Biochemist: The target is a SnoaL-like domain-containing protein from Sorangium cellulosum, with this sequence: MHKRSVDMVRKLGEAWNKHDLDTVYGLLHEDYREHWNGKLAKQGRDATRAADQAIYDAVPDYRREVDQLFGEGESAASLWRFLGTGPAGAFEVPLACFYKVRDGLIVECWIHADSGDLARALGTSTHEKAP

The starting minibinder is: SIFEEVFRRVSRIVREFYERLAKIKDPSKAKRRRLGLEFLDRLKDVAEENPEFRGIIGRIIDQFYRQYVRPYE

A model of the two together, with the target as the first chain:
């Protein structure tokens, strides 16, 4: 049973659902890197914290549901659905994510999602990553 | 690890798609669709080679098809 990487990803999801950015960013390594659809989008743990807060301000019922989560050692993979009510109404946007843990913290994440669906859902370009 | 190898390969395939597409000035629907199908097949190969990741890569395949292939049919 792979525990630590999976447990960390669960904690991350719970923190996101509480809109608790202090906990979210506390689970990330200071060298955290985030890739969207094959392109590096965030470099450094705190790079887009204000944008994440803006999402919560715009979508107060924003939440993430996990459909699949499994891991091995310091790696995990998950299927998520982002949910809430945005400017175009209720939304449900699926994402596939891969995670790497180092020194007990999430150091790298690879996210694959429909950027157009996400932009419409959130009414913003903060998670819209045109290559 | 196998997780790292799979994610790096999936990410590289998607990144290479964008790089190839960017090199084509004013690509036709046919060129976009053909290029999209080529890279979709490469994603399918990763899923076939790594059965425990079929669910996750399958979701990525579906998203890629919807974004980069279906609009140009």
């Amino acid at each position: 049973m792979h525990k630590r990487s999976v447990d960390m990803v669960r904690k991350l999801g719970e923190a996101w659902n509480k809109h608790d950015l202090d906990t979210v960013y506390g689970l990330l390594h200071e060298d955290y890197r985030e890739h969207w659809n094959g392109k590096l989008a965030k470099q450094g743990r705190d790079a887009t914290r204000a944008a994440d807060q803006a999402i919560y301000d715009a979508v107060p019922d924003y939440r993430r549901e996990v459909d699949q989560l499994f891991g091995e050692g310091e790696s995990a993979a998950s299927l998520w659905r982002f949910l809430g009510t945005g400017p175009a109404g209720a939304f449900e946007v699926p994402l596939a994510c891969f995670y790497k843990v180092r020194d007990g913290l999430i150091v790298e994440c690879w996210i694959h999602a429909d950027s157009g669906d996400l932009a419409r859902a959130l009414g913003t370009s903060t998670h819209e990553k045109a290559p | 690890s196998i997780f790292e190898e799979v994610f790096r390969r999936v990410s590289r395939i998607v990144r290479e798609f964008y790089e190839r597409l960017a090199k084509i000035k004013d690509p036709s629907k046919a060129k976009r669709r053909r290029l999209g199908l080529e890279f979709l097949d490469r994603l399918k190969d990763v899923a076939e080679e790594n059965p425990e990741f079929r669910g996750i890569i399958g979701r990525i395949i579906d998203q890629f098809y919807r974004q980069y292939v279906r609009p140009y049919e």

Every structure here is a model, and every effect on binding is predicted rather than measured.

What does I60F do to the binder?

Structural biologist: I60, on helix 3, rests against target A96, F98 and H112. With phenylalanine, predicted binding is weaker, so the starting design remains the current lead. The mutant has no reliable docked arrangement, perhaps because the ring is too bulky for this spot.

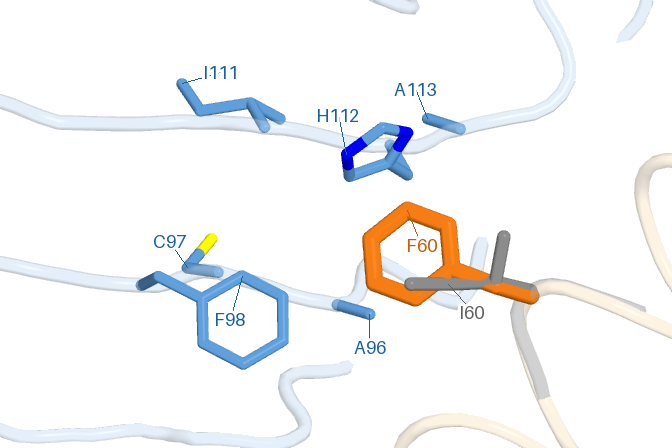
I60F is overlaid on the earlier design's pose near target A96, F98 and H112, with the old side chain gray, the new one orange and target residues blue. In every panel, a dashed line is a polar contact in that particular model; the text counts only contacts that most of the models share.

Biochemist: What about S11A, on helix 1?

Structural biologist: S11 only grazes target G38, W110 and H112. Alanine is expected to reduce affinity, and serine stays. The binder's placement becomes uncertain, which such light contacts don't readily explain.

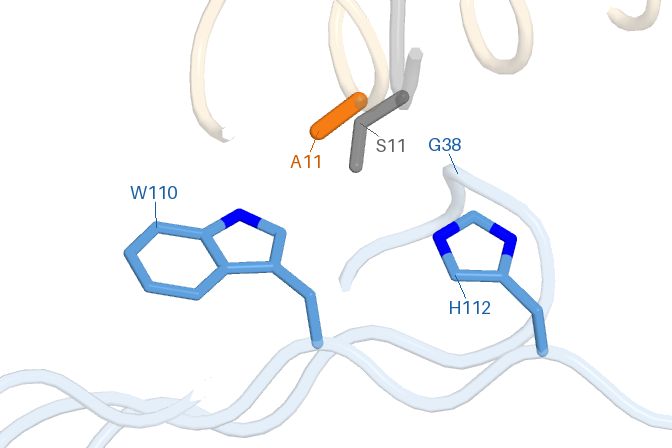
S11A is shown beside target G38, W110 and H112.

Biochemist: And R15A, a turn further along?

Structural biologist: R15 brushes target G38 and K39. The substitution is predicted to be harmful and is dropped. No dependable complex emerges. Arginine might contribute through overall charge, but its contacts offer no clear reason.

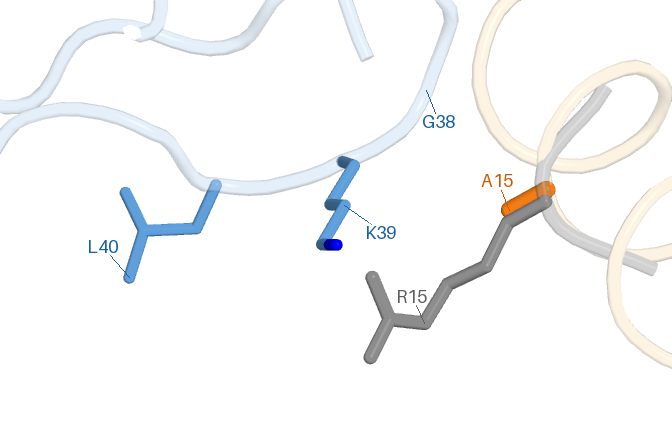
R15A appears with target G38, K39 and L40.

Biochemist: How do F7Y and Q67E fare together?

Structural biologist: F7, on helix 1, lies against target F98 and W110. Q67, on helix 3, touches target D114 and hydrogen-bonds to S115. The pair is expected to enhance affinity, and this mutant becomes the current lead.

Y7 keeps both aromatic partners. E67 keeps the bond to target S115 and adds one to its backbone, which may offset sitting near the negative D114. Elsewhere, binder V6, Y18 and R59 gain contacts with target F98, K39 and A96, respectively, while some others vanish, including binder Q63's hydrogen bond to the target A113 backbone. Neither substitution can take the credit alone.

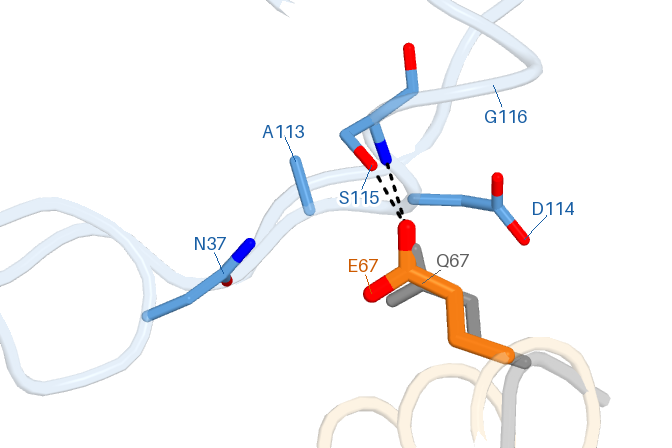
Q67E is shown near target N37, D114 and S115.

Biochemist: What happens with S1N plus F53W?

Structural biologist: S1, at the binder's tip, just reaches target S75, while F53, in a loop, sits against target F70 and F98. Predicted binding is much weaker, and neither is kept. The mutant cannot be placed with confidence. Tryptophan may crowd the target's rings, though S1N could also contribute.

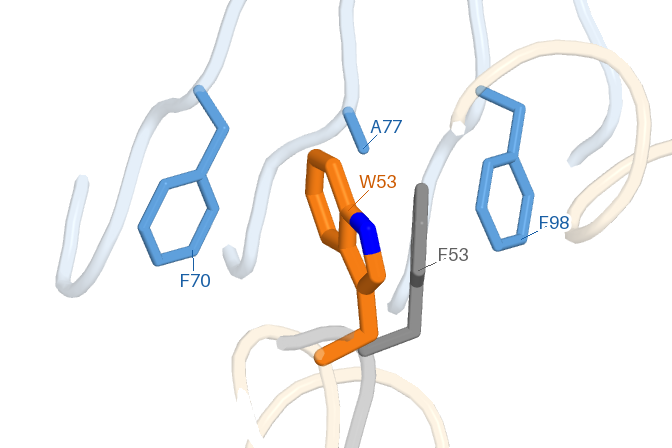
F53W appears beside target F70, A77 and F98.

Biochemist: Suppose the binder's Q63 is shortened, as Q63N?

Structural biologist: In the current lead, this helix 3 glutamine contacts target A113 and D114. Asparagine is predicted to be harmless but no real help, so Q63 stays. N63 holds the same partners, while binder E67 loses its hydrogen bonds to target S115, suggesting that those bonds are not essential.

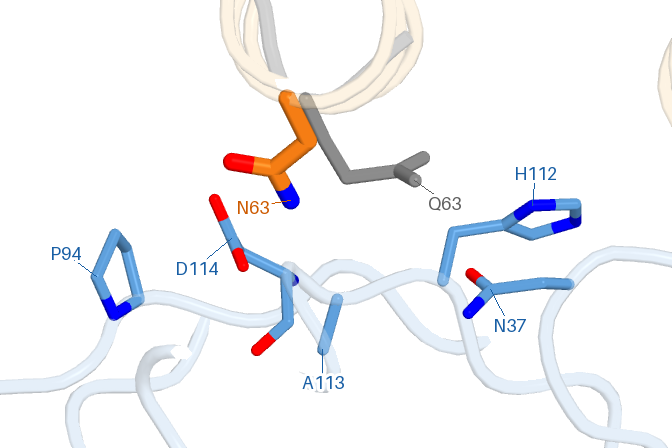
Q63N is shown with target N37, H112, A113 and D114.

Biochemist: And E67L?

Structural biologist: E67 sits against target D114 and bonds to the side chain and backbone of S115. Leucine is computed to be unfavorable, so glutamate is retained. L67 still touches target D114 and removes the charge repulsion, but its side chain cannot hydrogen-bond. Since Q63N loses those bonds without apparent cost, the trouble may be a greasy group in polar surroundings.

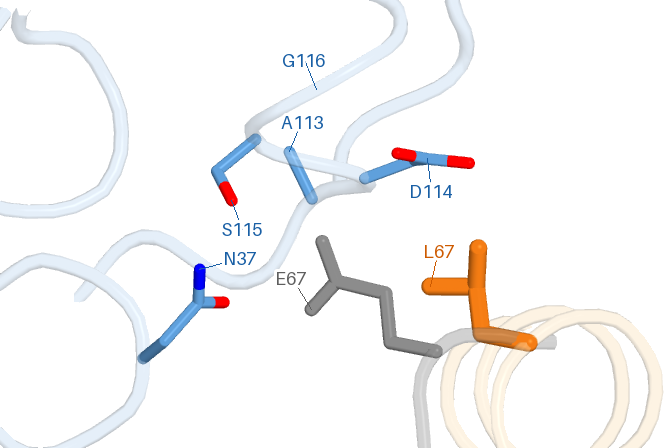
E67L appears near target N37, D114 and S115.

Biochemist: What does F3N do?

Structural biologist: F3, early in helix 1, covers target strand residues F70, G71, E72, S75, A76 and A77. Asparagine is expected to reduce affinity sharply and is discarded. There is no trustworthy bound model. A small polar amide probably cannot replace a broad nonpolar ring on this surface.

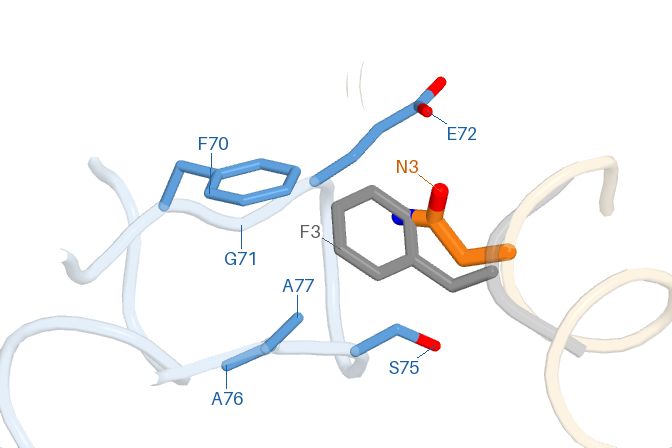
F3N is overlaid on the earlier design's pose beside target F70, G71, E72, S75, A76 and A77.

Biochemist: How about I56A?

Structural biologist: I56, on helix 3, nestles among target F70, A77, S78, L79 and F98. Predicted binding is far weaker with alanine, so isoleucine stays. The docking becomes unreliable, likely because a methyl group leaves this largely hydrophobic patch unfilled.

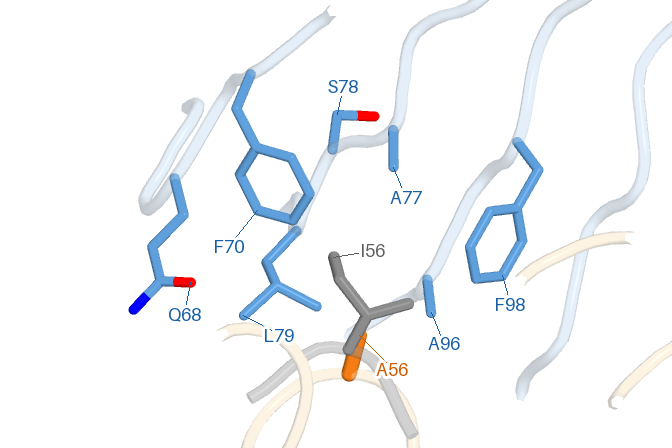
I56A is shown among target F70, A77, S78, L79 and F98.

Biochemist: What comes of combining Y18V and I60V?

Structural biologist: Y18, on helix 1, leans on target N37 and K39 and hydrogen-bonds to the N37 backbone. I60 now contacts target A96 and H112. The combination is computed to be unfavorable and is not carried forward.

V18 hardly reaches target N37, V60 keeps target H112 but loses A96, and binder V6 leaves target F98. Reduced packing is a plausible cause, but the two effects cannot be separated.

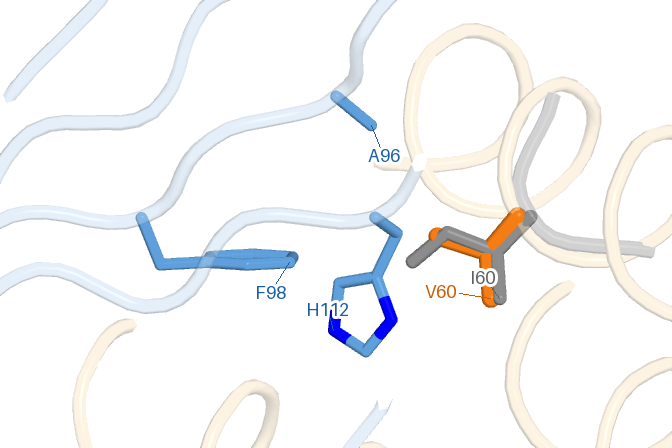
I60V appears with target A96, F98 and H112.

Biochemist: And Y18F by itself?

Structural biologist: That removes the hydroxyl from the tyrosine contacting target N37 and K39. Predicted binding is stronger, and Y18F joins F7Y and Q67E in the current lead. F18 loses the hydrogen bond and only skims target N37, while binder E67 gains packing against target S115. These contacts don't clearly explain the gain, but they caution against assuming that every modeled hydrogen bond is worth keeping.

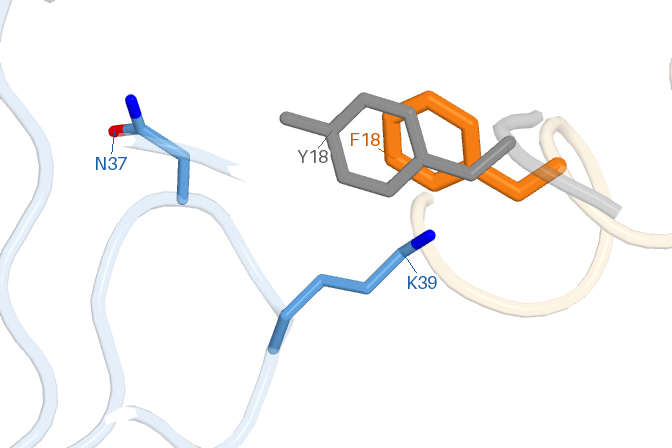
Y18F is shown beside target N37 and K39.

Biochemist: What about F53L?

Structural biologist: The F53 ring meets target F70 and F98. With leucine, predicted binding is essentially unchanged, and the current lead keeps phenylalanine. L53 makes only glancing contact with target F70 and A77. Binder Y7 gains a hydrogen bond to target H112, while binder R59 loses a salt bridge to target D67 and a bond to the W80 backbone. Gains and losses may roughly cancel.

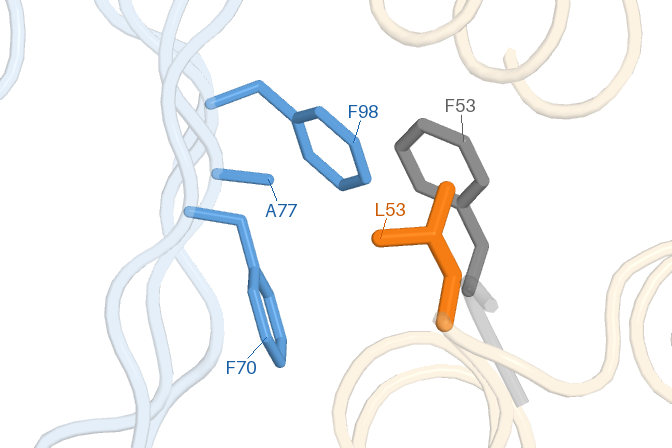
F53L appears near target F70, A77 and F98.

Biochemist: How does F18K fare?

Structural biologist: F18 is only in light contact with target N37. Lysine is predicted to be harmful and is left out. K18 grazes target N37 and P131, and binder R59 loses its bonds to the target's W80 and L95 backbones and its contact with A96. A positive charge near target K39 might be unwelcome, though that is conjecture.

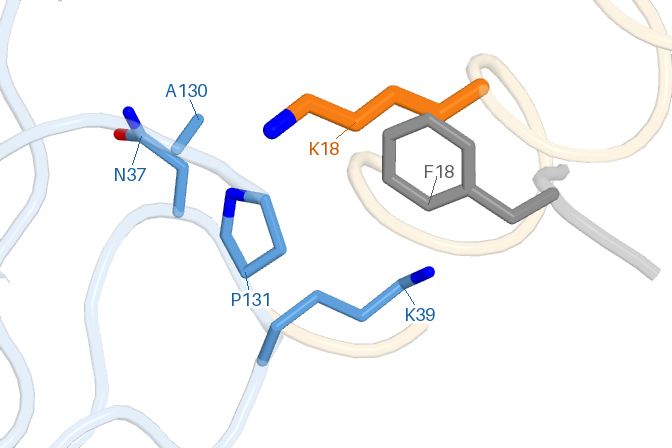
F18K is shown with target N37, K39, A130 and P131.

Biochemist: And F3W together with E67H?

Structural biologist: F3 spans the target patch around F70 and A77, and E67 engages target D114 and S115. This mutant is computed to be strongly unfavorable, so the current lead stands. Its bound position is unresolved. Tryptophan may be too large for the patch, but histidine could share the blame.

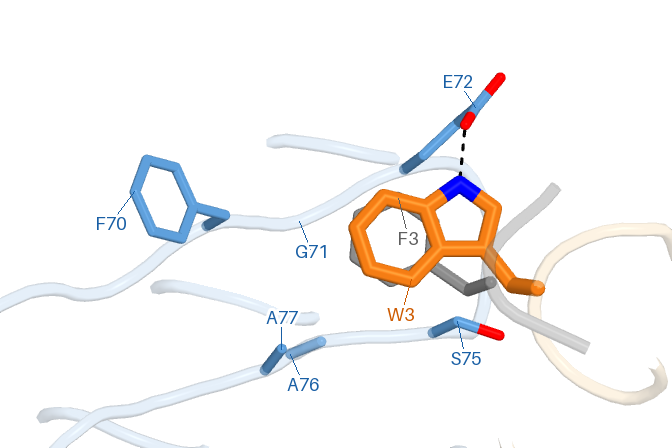
F3W appears beside target F70, G71, E72, S75, A76 and A77.

Biochemist: What does F3Y do alone?

Structural biologist: It adds a hydroxyl to the ring lying over target F70 to E72 and S75 to A77. That is expected to reduce affinity greatly, and F3 stays. No convincing complex is predicted. The snug site may offer the hydroxyl neither room nor a hydrogen-bond partner, so being aromatic seems insufficient.

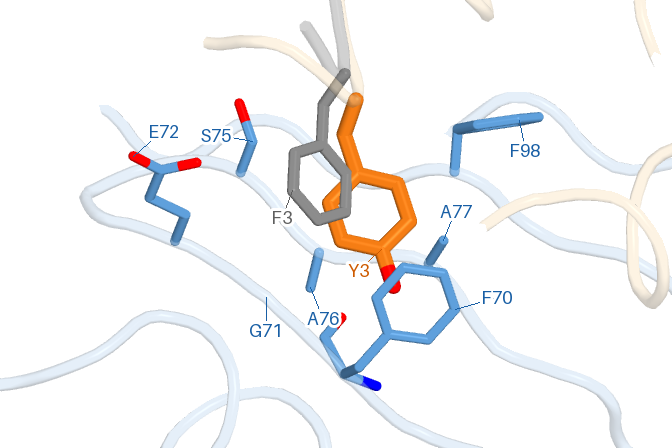
F3Y is overlaid on the earlier design's pose near target F70, E72, S75, A77 and F98.

Biochemist: What about F3Q with Q63E?

Structural biologist: F3 occupies that same strand patch, and Q63 touches target A113. Predicted binding is much weaker, and both substitutions are dropped. The binder has no well-defined placement. Losing the ring probably matters, as F3N suggests, although a new negative charge near target D114 could add to the cost.

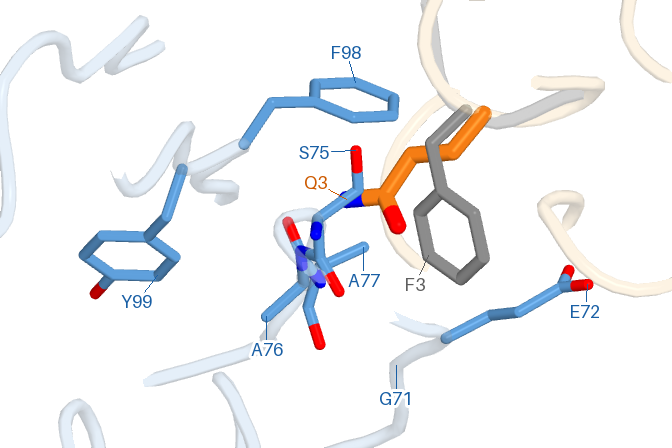
F3Q is overlaid on the earlier design's pose beside target G71, E72, S75, A76 and A77.

Biochemist: And F17Y?

Structural biologist: F17, on helix 1, has no persistent contact with the target. Tyrosine is predicted to be helpful, and it enters the current lead. Y17 has no lasting target partner either, so contacts don't explain the result. An effect on the binder's own fold or surface is possible.

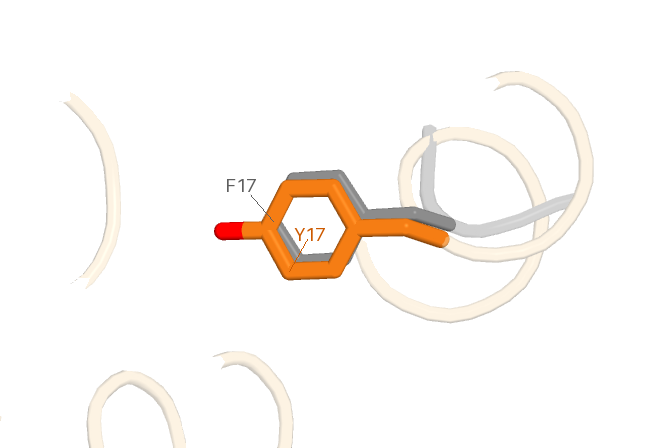
F17Y is shown with no target residue close enough to be drawn.

Biochemist: What happens with F53Y?

Structural biologist: F53 sits against target F70 and F98. Here tyrosine is computed to be highly unfavorable and is not adopted. The mutant lacks a credible docked model. Since phenylalanine and leucine are both tolerated, the site probably prefers a nonpolar side chain no larger than phenylalanine, which also fits the mutant containing F53W.

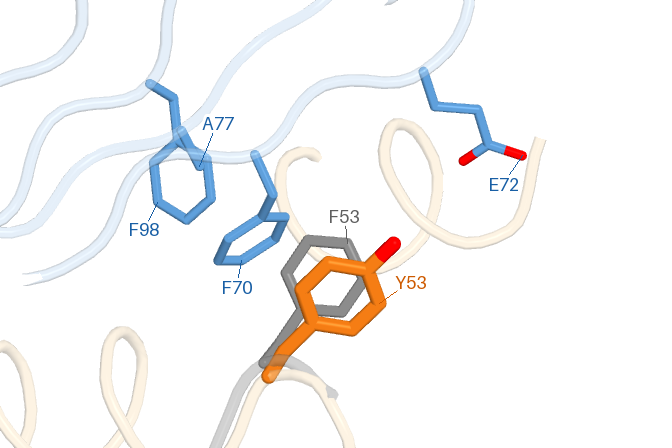
F53Y appears with target F70, E72, A77 and F98.

Biochemist: How about Y7V?

Structural biologist: In the current lead, Y7 lies against target F98, W110 and H112 and hydrogen-bonds to that histidine. Valine is expected to reduce affinity substantially, so tyrosine stays. V7 still touches target F98 and W110 but misses H112, and other contacts shift, with binder I56 leaving target F70. Valine is probably too short to fill this aromatic cluster.

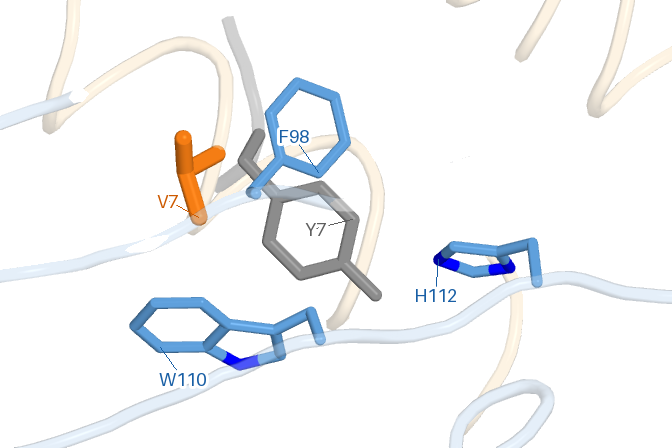
Y7V is shown beside target F98, W110 and H112.

Biochemist: Which design comes out best overall?

Structural biologist: The one carrying F7Y, F17Y, Y18F and Q67E. Its predicted binding is far stronger than the starting design's, and its interface is modeled with confidence.

Its sequence is: SIFEEVYRRVSRIVREYFERLAKIKDPSKAKRRRLGLEFLDRLKDVAEENPEFRGIIGRIIDQFYREYVRPYE

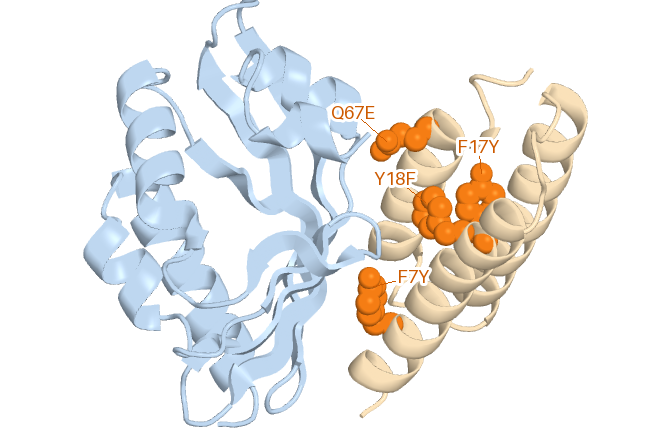
The whole final complex shows the target in pale blue and the binder in pale orange, with side chains that differ from the start as orange spheres.

Biochemist: So what does this target want from a binder?

Structural biologist: The predictions favor closely fitted hydrophobic packing on the target's strands, around F70, A77 and F98. On the binder, that means phenylalanine at 3, isoleucine at 56 and 60, phenylalanine or leucine at 53, and an aromatic ring at 7, where tyrosine can also bond to target H112.

Polar contacts border that core. Binder E67 bonds to target N37 and S115, and position 63 accepts glutamine or asparagine. Binder R59 forms a modeled salt bridge with target D67, as binder R66 does with target D114 and D117, although neither arginine is tested by substitution. On the binder's helix 1, the predictions also favor S11, R15, Y17 and F18, for reasons the contacts leave unclear.

They argue against shrinking binder residues 7 or 56, enlarging 60 to phenylalanine, or placing leucine at 67 or lysine at 18. They also strongly disfavor polar groups at 3 and 53, where even one added hydroxyl makes predicted binding much weaker.